Client: The target is a DUF2969 domain-containing protein from Carnobacteriaceae: MSKRNKKSEVMIKETNRNSEDFTELELFVGNEKIGTIQQEKEQAITTINKNGNQAKAKNIDEAINNLIMDYNLHYM

The starting nanobody, numbered sequentially along its chain, is: QLQLVESGGGLVQAGGSMRLSCAASGSIEGYLMGWHRQAPGKQRELVAAIPVRRTFYDDSVKGRFTISRDNTKNTVYLQMNSLKVEDTAVYYCARLASVYGDWDYWGQGTQVTVSS

The predicted pose of the binder on its target:
């Protein structure tokens, strides 16, 4: 039985699909991906939660908050 | 415990430039780092964020501010150009690390005052 370290800690990774006109970030709690953030150019930011549901966010702070809140509500 | 210390603030005339630094007491690699600011009587707002190498900016500072990081020095920077009086605020460096809150380590802040 492994000790659960950093369960409350969020880490972020850029995927290899990042380019000048496209941003893609993945959010993790431990080794578990809790969601994805995408932005094409300067358009609205799209969040994709753990279940694949999409939503829009006005900025990166809102996007991260939306994914964190979704994670807390569904996966505690 | 991670500590963040901001520096580089001060008084500057509108149109001028200023560079802020945020020194971390430990590794920041893998964590989203950001600069926030709080003007008198207003709520703290995110100004710029740097998840890894990608950067995000509030609309009010796009084209004028540049966030960067040096993970080998555990330092985050904010280059501020074309400063305006409305940029006057205490600027805070922060790290996102907790599912209980977006930002869980904060510096004590550095004052930036832009005079007309």
């Amino acid at each position: 039985m492994s000790k659960r370290n950093k369960k409350s800690e969020v880490m972020i990774k850029e995927t290899n699909r990042n380019s000048e006109d496209f941003t893609e970030l993945e959010l993790f709690v431990g080794n578990e991906k809790i969601g994805t953030i995408q932005q094409e150019k300067e358009q609205a930011i799209t969040t994709i939660n753990k279940n694949g549901n999409q939503a829009k966010a006005k900025n990166i702070d809102e996007a991260i908050n939306n994914l964190i809140m979704d994670y807390n509500l569904h996966y505690m | 415990q991670l500590q963040l210390v901001e520096s580089g603030g001060g008084l500057v005339q509108a149109g001028g430039s200023m560079r802020l630094s945020c020194a971390a007491s430990g590794s920041i690699e893998g964590y989203l780092m950001g600069w926030h600011r709080q003007a008198p009587g207003k709520q703290r707002e995110l100004v710029a964020a740097i998840p890894v190498r990608r950067t995000f900016y509030d609309d009010s500072v796009k084209g004028r501010f540049t966030i960067s990081r040096d993970n080998t020095k555990n330092t985050v920077y904010l280059q501020m150009n074309s400063l305006k009086v409305e940029d006057t605020a205490v600027y805070y460096c922060a790290r996102l690390a907790s599912v209980y809150g977006d930002w869980d380590y904060w510096g004590q802040g550095t004052q930036v005052t832009v005079s007309s």

Consultant: All structures and binding effects here are computed predictions, untested by experiment.

Client: Is V52A an upgrade over the starting sequence for binding?

Consultant: No, it's predicted to be a sideways move. In CDR2, valine rests against target I12, K13 and E14, while alanine reaches only E14. The extra packing seems to matter little, and the starting design remains the parent sequence.

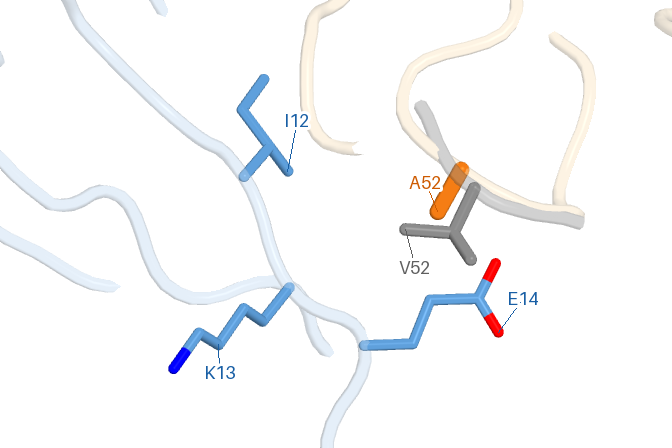
V52A beside target I12, K13 and E14, with the old side chain gray, the new one orange and target residues blue. In every panel, a dashed line is a polar contact in that particular model; the description keeps to bonds found in a majority of the models.

Client: What's P51A likely to do to binding?

Consultant: Likely enhance it greatly. This CDR2 position keeps target L25 but gives up I12, and some packing elsewhere goes too. In exchange, binder V52 gains a backbone hydrogen bond to target E14, and binder R54 and V99 reach target L25 and M76, respectively. Removing proline's rigid ring may let the loop settle better. P51A joins the parent sequence.

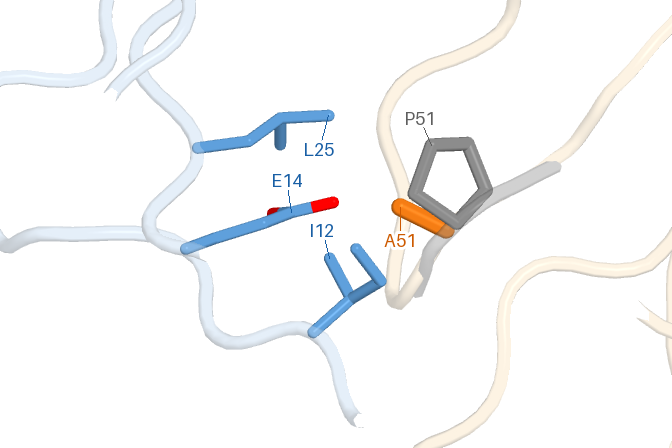
P51A with target I12, E14 and L25.

Client: Does V99W make this nanobody a better binder?

Consultant: No, a worse one, by prediction. In CDR3, valine makes backbone hydrogen bonds with target S8 and N72 and nestles against V29, Y71 and M76. Tryptophan loses all of that and meets target N5 instead, suggesting its double ring is too large for the site. Valine stays.

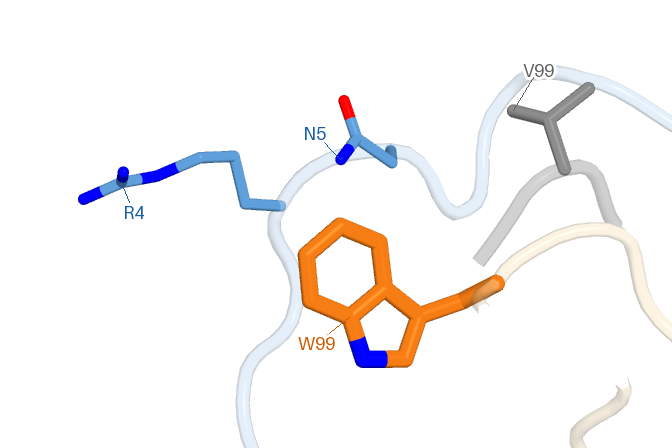
V99W near target R4 and N5, with the old binder laid onto the new pose.

Client: Is E29I+F56L+A97H an upgrade over the parent sequence?

Consultant: No, it's a large predicted downgrade. In the parent, F56 in CDR2 lies against target T23, L25 and I60, while E29 in CDR1 grazes target M11 and A97 in CDR3 lightly touches the stretch around target V10. The variant has no reliable modeled placement, so its contacts can't assign blame. None of these replacements is kept.

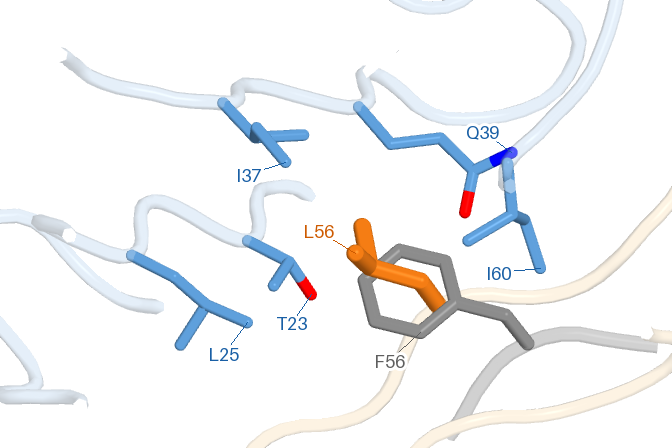
The F56L site with target T23, L25, I37, Q39 and I60.

Client: What's W103Y likely to do to binding?

Consultant: Likely enhance it. Both residues hydrogen-bond from CDR3 to target D61, but tyrosine also packs against it. Framework H36 gains a hydrogen bond to that same aspartate, and binder L46 and F56 pick up target N59 and I45, respectively. The smaller ring may let the target helix sit more snugly. W103Y is carried forward.

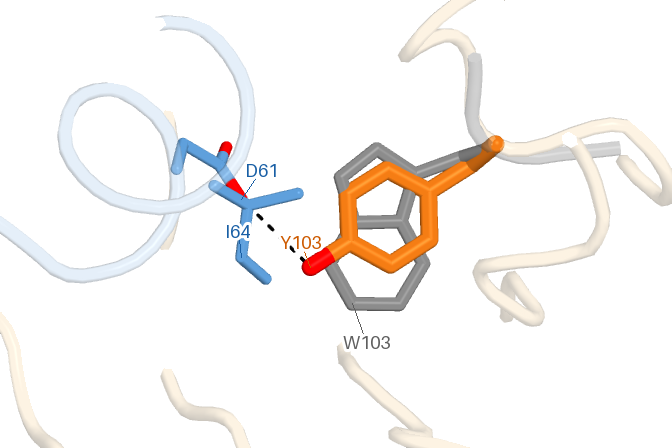
W103Y with target D61 and I64.

Client: Does V52G make it a better binder?

Consultant: No, it's expected to be no different. Valine packs against target E14 and makes a backbone hydrogen bond to it. Glycine only brushes that glutamate, and binder R54 loses its backbone bond there too. As with alanine, the lost contacts appear dispensable. The parent keeps V52.

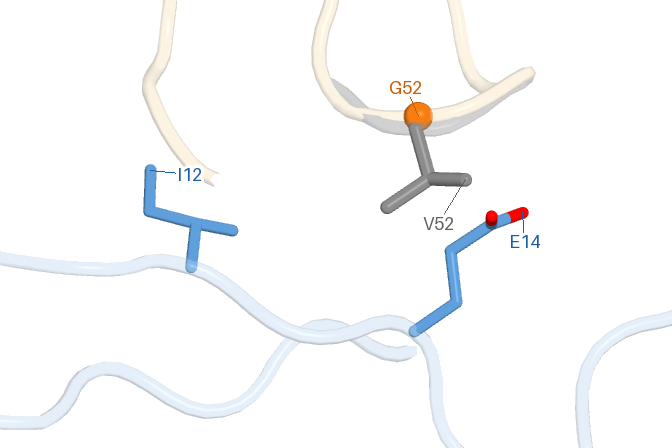
V52G with target I12 and E14.

Client: Is R53G+A97G+D102P an upgrade for binding?

Consultant: Yes, it's a predicted upgrade. The glycines preserve backbone hydrogen bonds, from 53 in CDR2 to target E14 and from 97 in CDR3 to target V10. Also in CDR3, D102 has no lasting contact, whereas proline skims target I64, N65 and I68.

Binder A51 and L96 gain packing with target I12, and binder R54 bonds to the backbone of target F22, though binder V52 and R54 lose backbone bonds to target E14. Altered loop shapes may be responsible, but this variant singles out no replacement. All three enter the parent sequence.

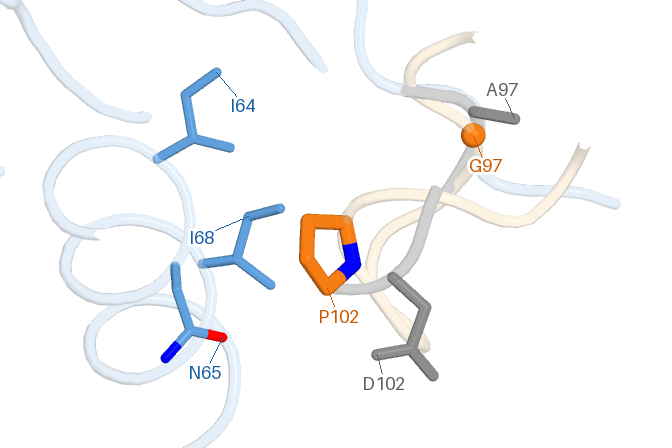
A97G+D102P with target I64, N65 and I68.

Client: What's Y100D likely to do to binding?

Consultant: Likely nothing. This CDR3 tyrosine only grazes target R4, and aspartate finds no steady partner despite that arginine's opposite charge. The position seems peripheral, and Y100 stays.

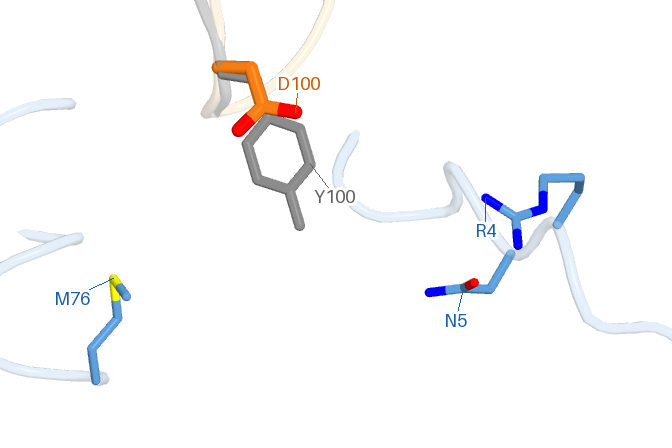
Y100D with target R4, N5 and M76.

Client: Does Y31E+G97T+Y105V make it a better binder?

Consultant: No, a far worse one in the predictions, so the parent stands. Y31 in CDR1 hydrogen-bonds to target E9 and packs against E9 and M11. In CDR3, G97 pairs with the backbone of target V10, and Y105 brushes target E9. The variant can't be placed confidently. Glutamate might repel target E9, or threonine might crowd the backbone pairing, but neither effect is isolated.

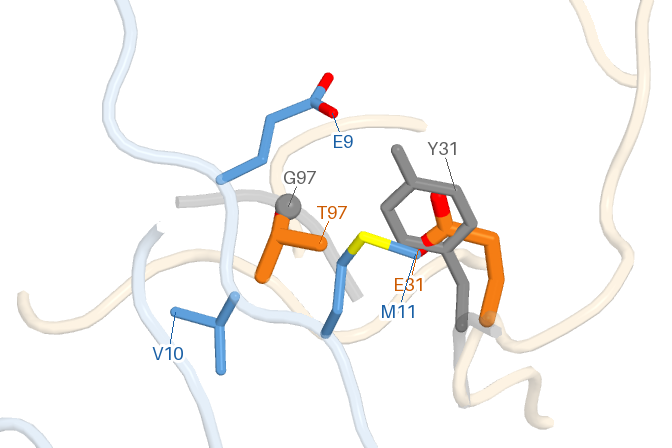
Y31E+G97T near target E9, V10 and M11, with the variant laid onto the earlier design's pose.

Client: Is G53R an upgrade over the parent sequence?

Consultant: No, it's modeled as a sideways move. The restored CDR2 arginine makes the same backbone hydrogen bond to target E14. Binder V52 and R54 regain theirs, while R54 loses bonds to target N18 and F22. This suggests the earlier gain comes from A97G, D102P or both. G53 stays.

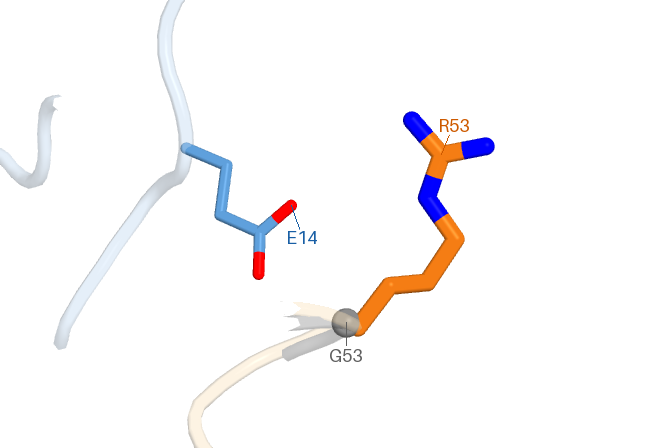
G53R with target E14.

Client: What's F56L alone likely to do to binding?

Consultant: Likely diminish it sharply. The CDR2 phenylalanine covers a hydrophobic patch of target L25, I45 and I60, and with leucine no dependable binding arrangement emerges. Leucine is hydrophobic too, so the ring's reach and flat shape probably matter. This replacement could also suffice to explain the E29I+F56L+A97H result. F56 is retained.

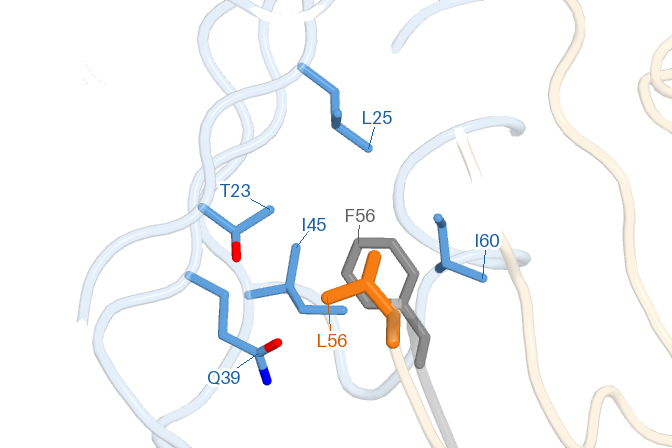
The F56L site with target T23, L25, Q39, I45 and I60.

Client: Does R54K make it a better binder?

Consultant: No, it's predicted to be no different. In CDR2, arginine hydrogen-bonds to target N18 and T23 and the backbones of S19 and F22. Lysine keeps the latter pair and adds a backbone bond to target E14, though it loses packing with L25. Either long, positive side chain seems to suit this target loop. R54 stays.

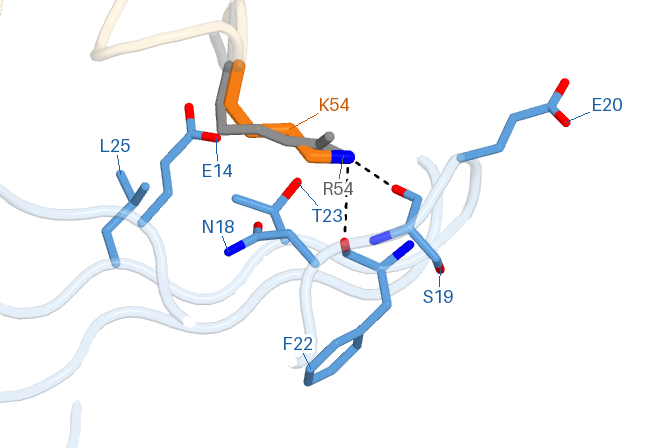
R54K with target E14, N18, S19, F22, T23 and L25.

Client: Is L96R an upgrade for binding?

Consultant: No, the expectation is a sideways move. This CDR3 leucine sits against hydrophobic target V10, I12 and I64. Arginine instead forms a salt bridge with target D61 and a hydrogen bond to N65, while binder Y103 loses its hold on that aspartate. The gains and losses plausibly cancel, and the parent keeps leucine.

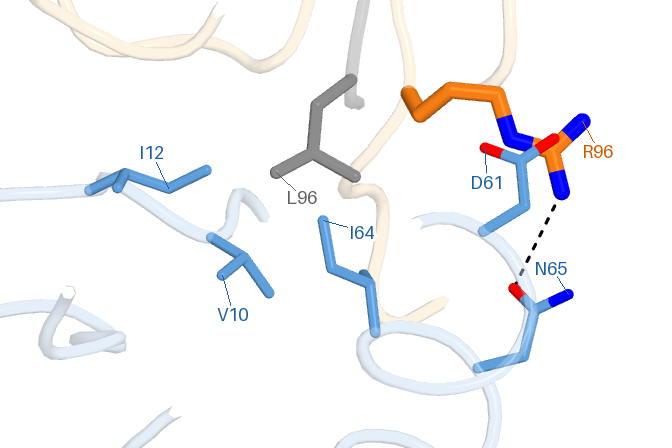
L96R with target V10, I12, D61, I64 and N65.

Client: What's Y31R+F56L+Y100L likely to do to binding?

Consultant: Likely diminish it greatly. In CDR1, R31 trades a hydrogen bond to target E9 for a salt bridge, and in CDR3, L100 meets target M76 rather than R4. In CDR2, L56 keeps target I60 but exchanges L25 and I45 for polar T23 and Q39. Binder H36 also loses its bond to target D61. F56L is the main suspect given its effect alone, though the others may contribute. The parent is unchanged.

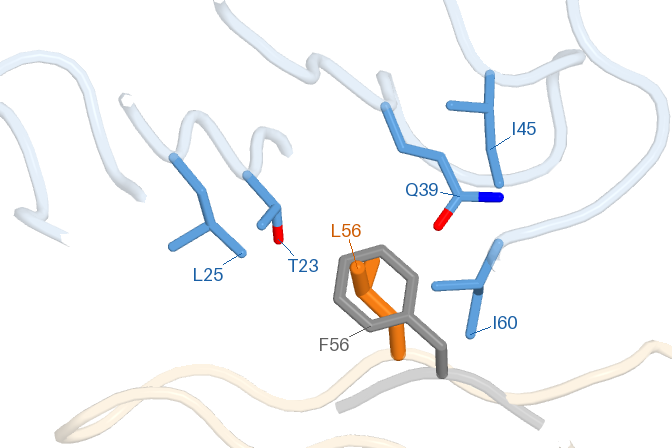
F56L with target T23, L25, Q39, I45 and I60.

Client: Does A49M+R54Y+P102L make it a better binder?

Consultant: No, it's computed to be far worse, and is dropped. In CDR2, A49 just reaches target I60 and R54 bonds to the loop around target S19, while P102 in CDR3 skims the helix around target I64. No trustworthy pose emerges for the variant. Crowding, lost hydrogen bonds and a looser CDR3 are all possible, but can't be separated.

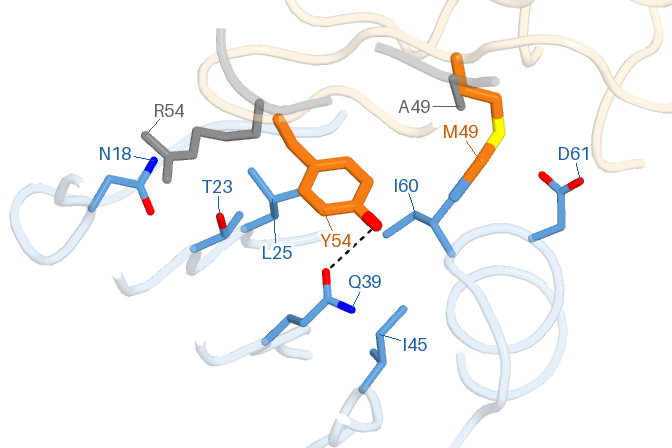
The A49M+R54Y sites with target N18, T23, L25, I45 and I60.

Client: Is G30D an upgrade over the parent sequence?

Consultant: No, it's a sideways move in predicted binding. Aspartate preserves this CDR1 position's backbone pairing with target I12 and adds packing against M11, while binder R54 gains a salt bridge to target E14. The contacts don't explain why these additions bring no benefit. G30 stays.

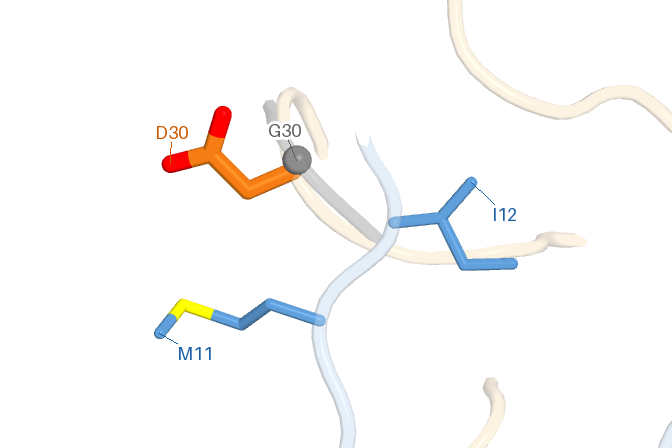
G30D with target M11 and I12.

Client: What's V99H likely to do to binding?

Consultant: Likely nothing. Histidine keeps the CDR3 valine's backbone bonds to target S8 and N72 and its packing with V29 and Y71. It adds another hydrogen bond to target N72 and packing with S8 and M76. Its ring apparently fits where tryptophan's doesn't, but offers no clear advantage, so valine remains.

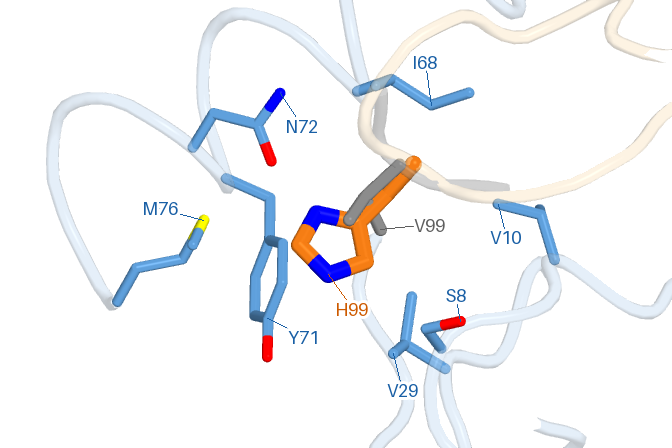
V99H with target S8, V29, Y71, N72 and M76.

Client: Which design is best overall?

Consultant: The one carrying P51A+R53G+A97G+D102P+W103Y, with a confidently modeled interface and far better predicted binding than the start: QLQLVESGGGLVQAGGSMRLSCAASGSIEGYLMGWHRQAPGKQRELVAAIAVGRTFYDDSVKGRFTISRDNTKNTVYLQMNSLKVEDTAVYYCARLGSVYGPYDYWGQGTQVTVSS

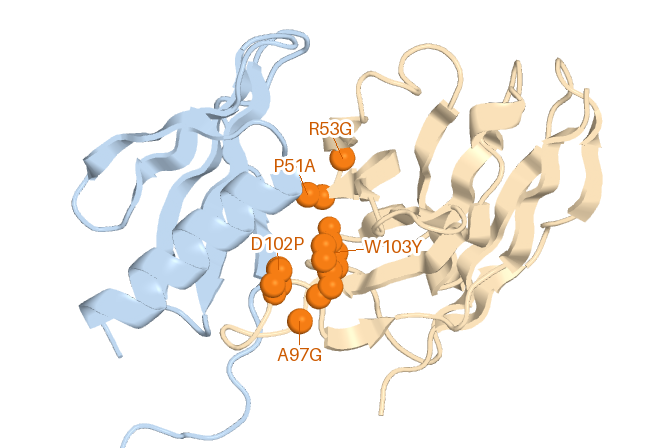
The final complex, with the target pale blue, the binder pale orange and side chains that differ from the start as orange spheres.

Client: What does this target want from a binder?

Consultant: The predictions favor backbone hydrogen bonds from binder 99, 97, 30 and 53 to target S8, V10, I12 and E14, respectively. The clearest side-chain requirement is phenylalanine at binder 56, against target L25, I45 and I60. Alanine is preferred to proline at 51, and tyrosine to tryptophan at 103, facing target D61. Glycine at 97 and proline at 102 are supported only as a pair.

Binder 54 accepts arginine or lysine, 96 leucine or arginine, and 99 valine or histidine, while 30, 52, 53 and 100 tolerate the single replacements tried. Binder Y31 and R95 engage target E9, though neither is changed alone. The predictions argue against leucine at 56 and tryptophan at 99. More tentatively, because the evidence comes from combined replacements, they also disfavor charge at 31, tyrosine at 54 and added bulk at 49 or 97.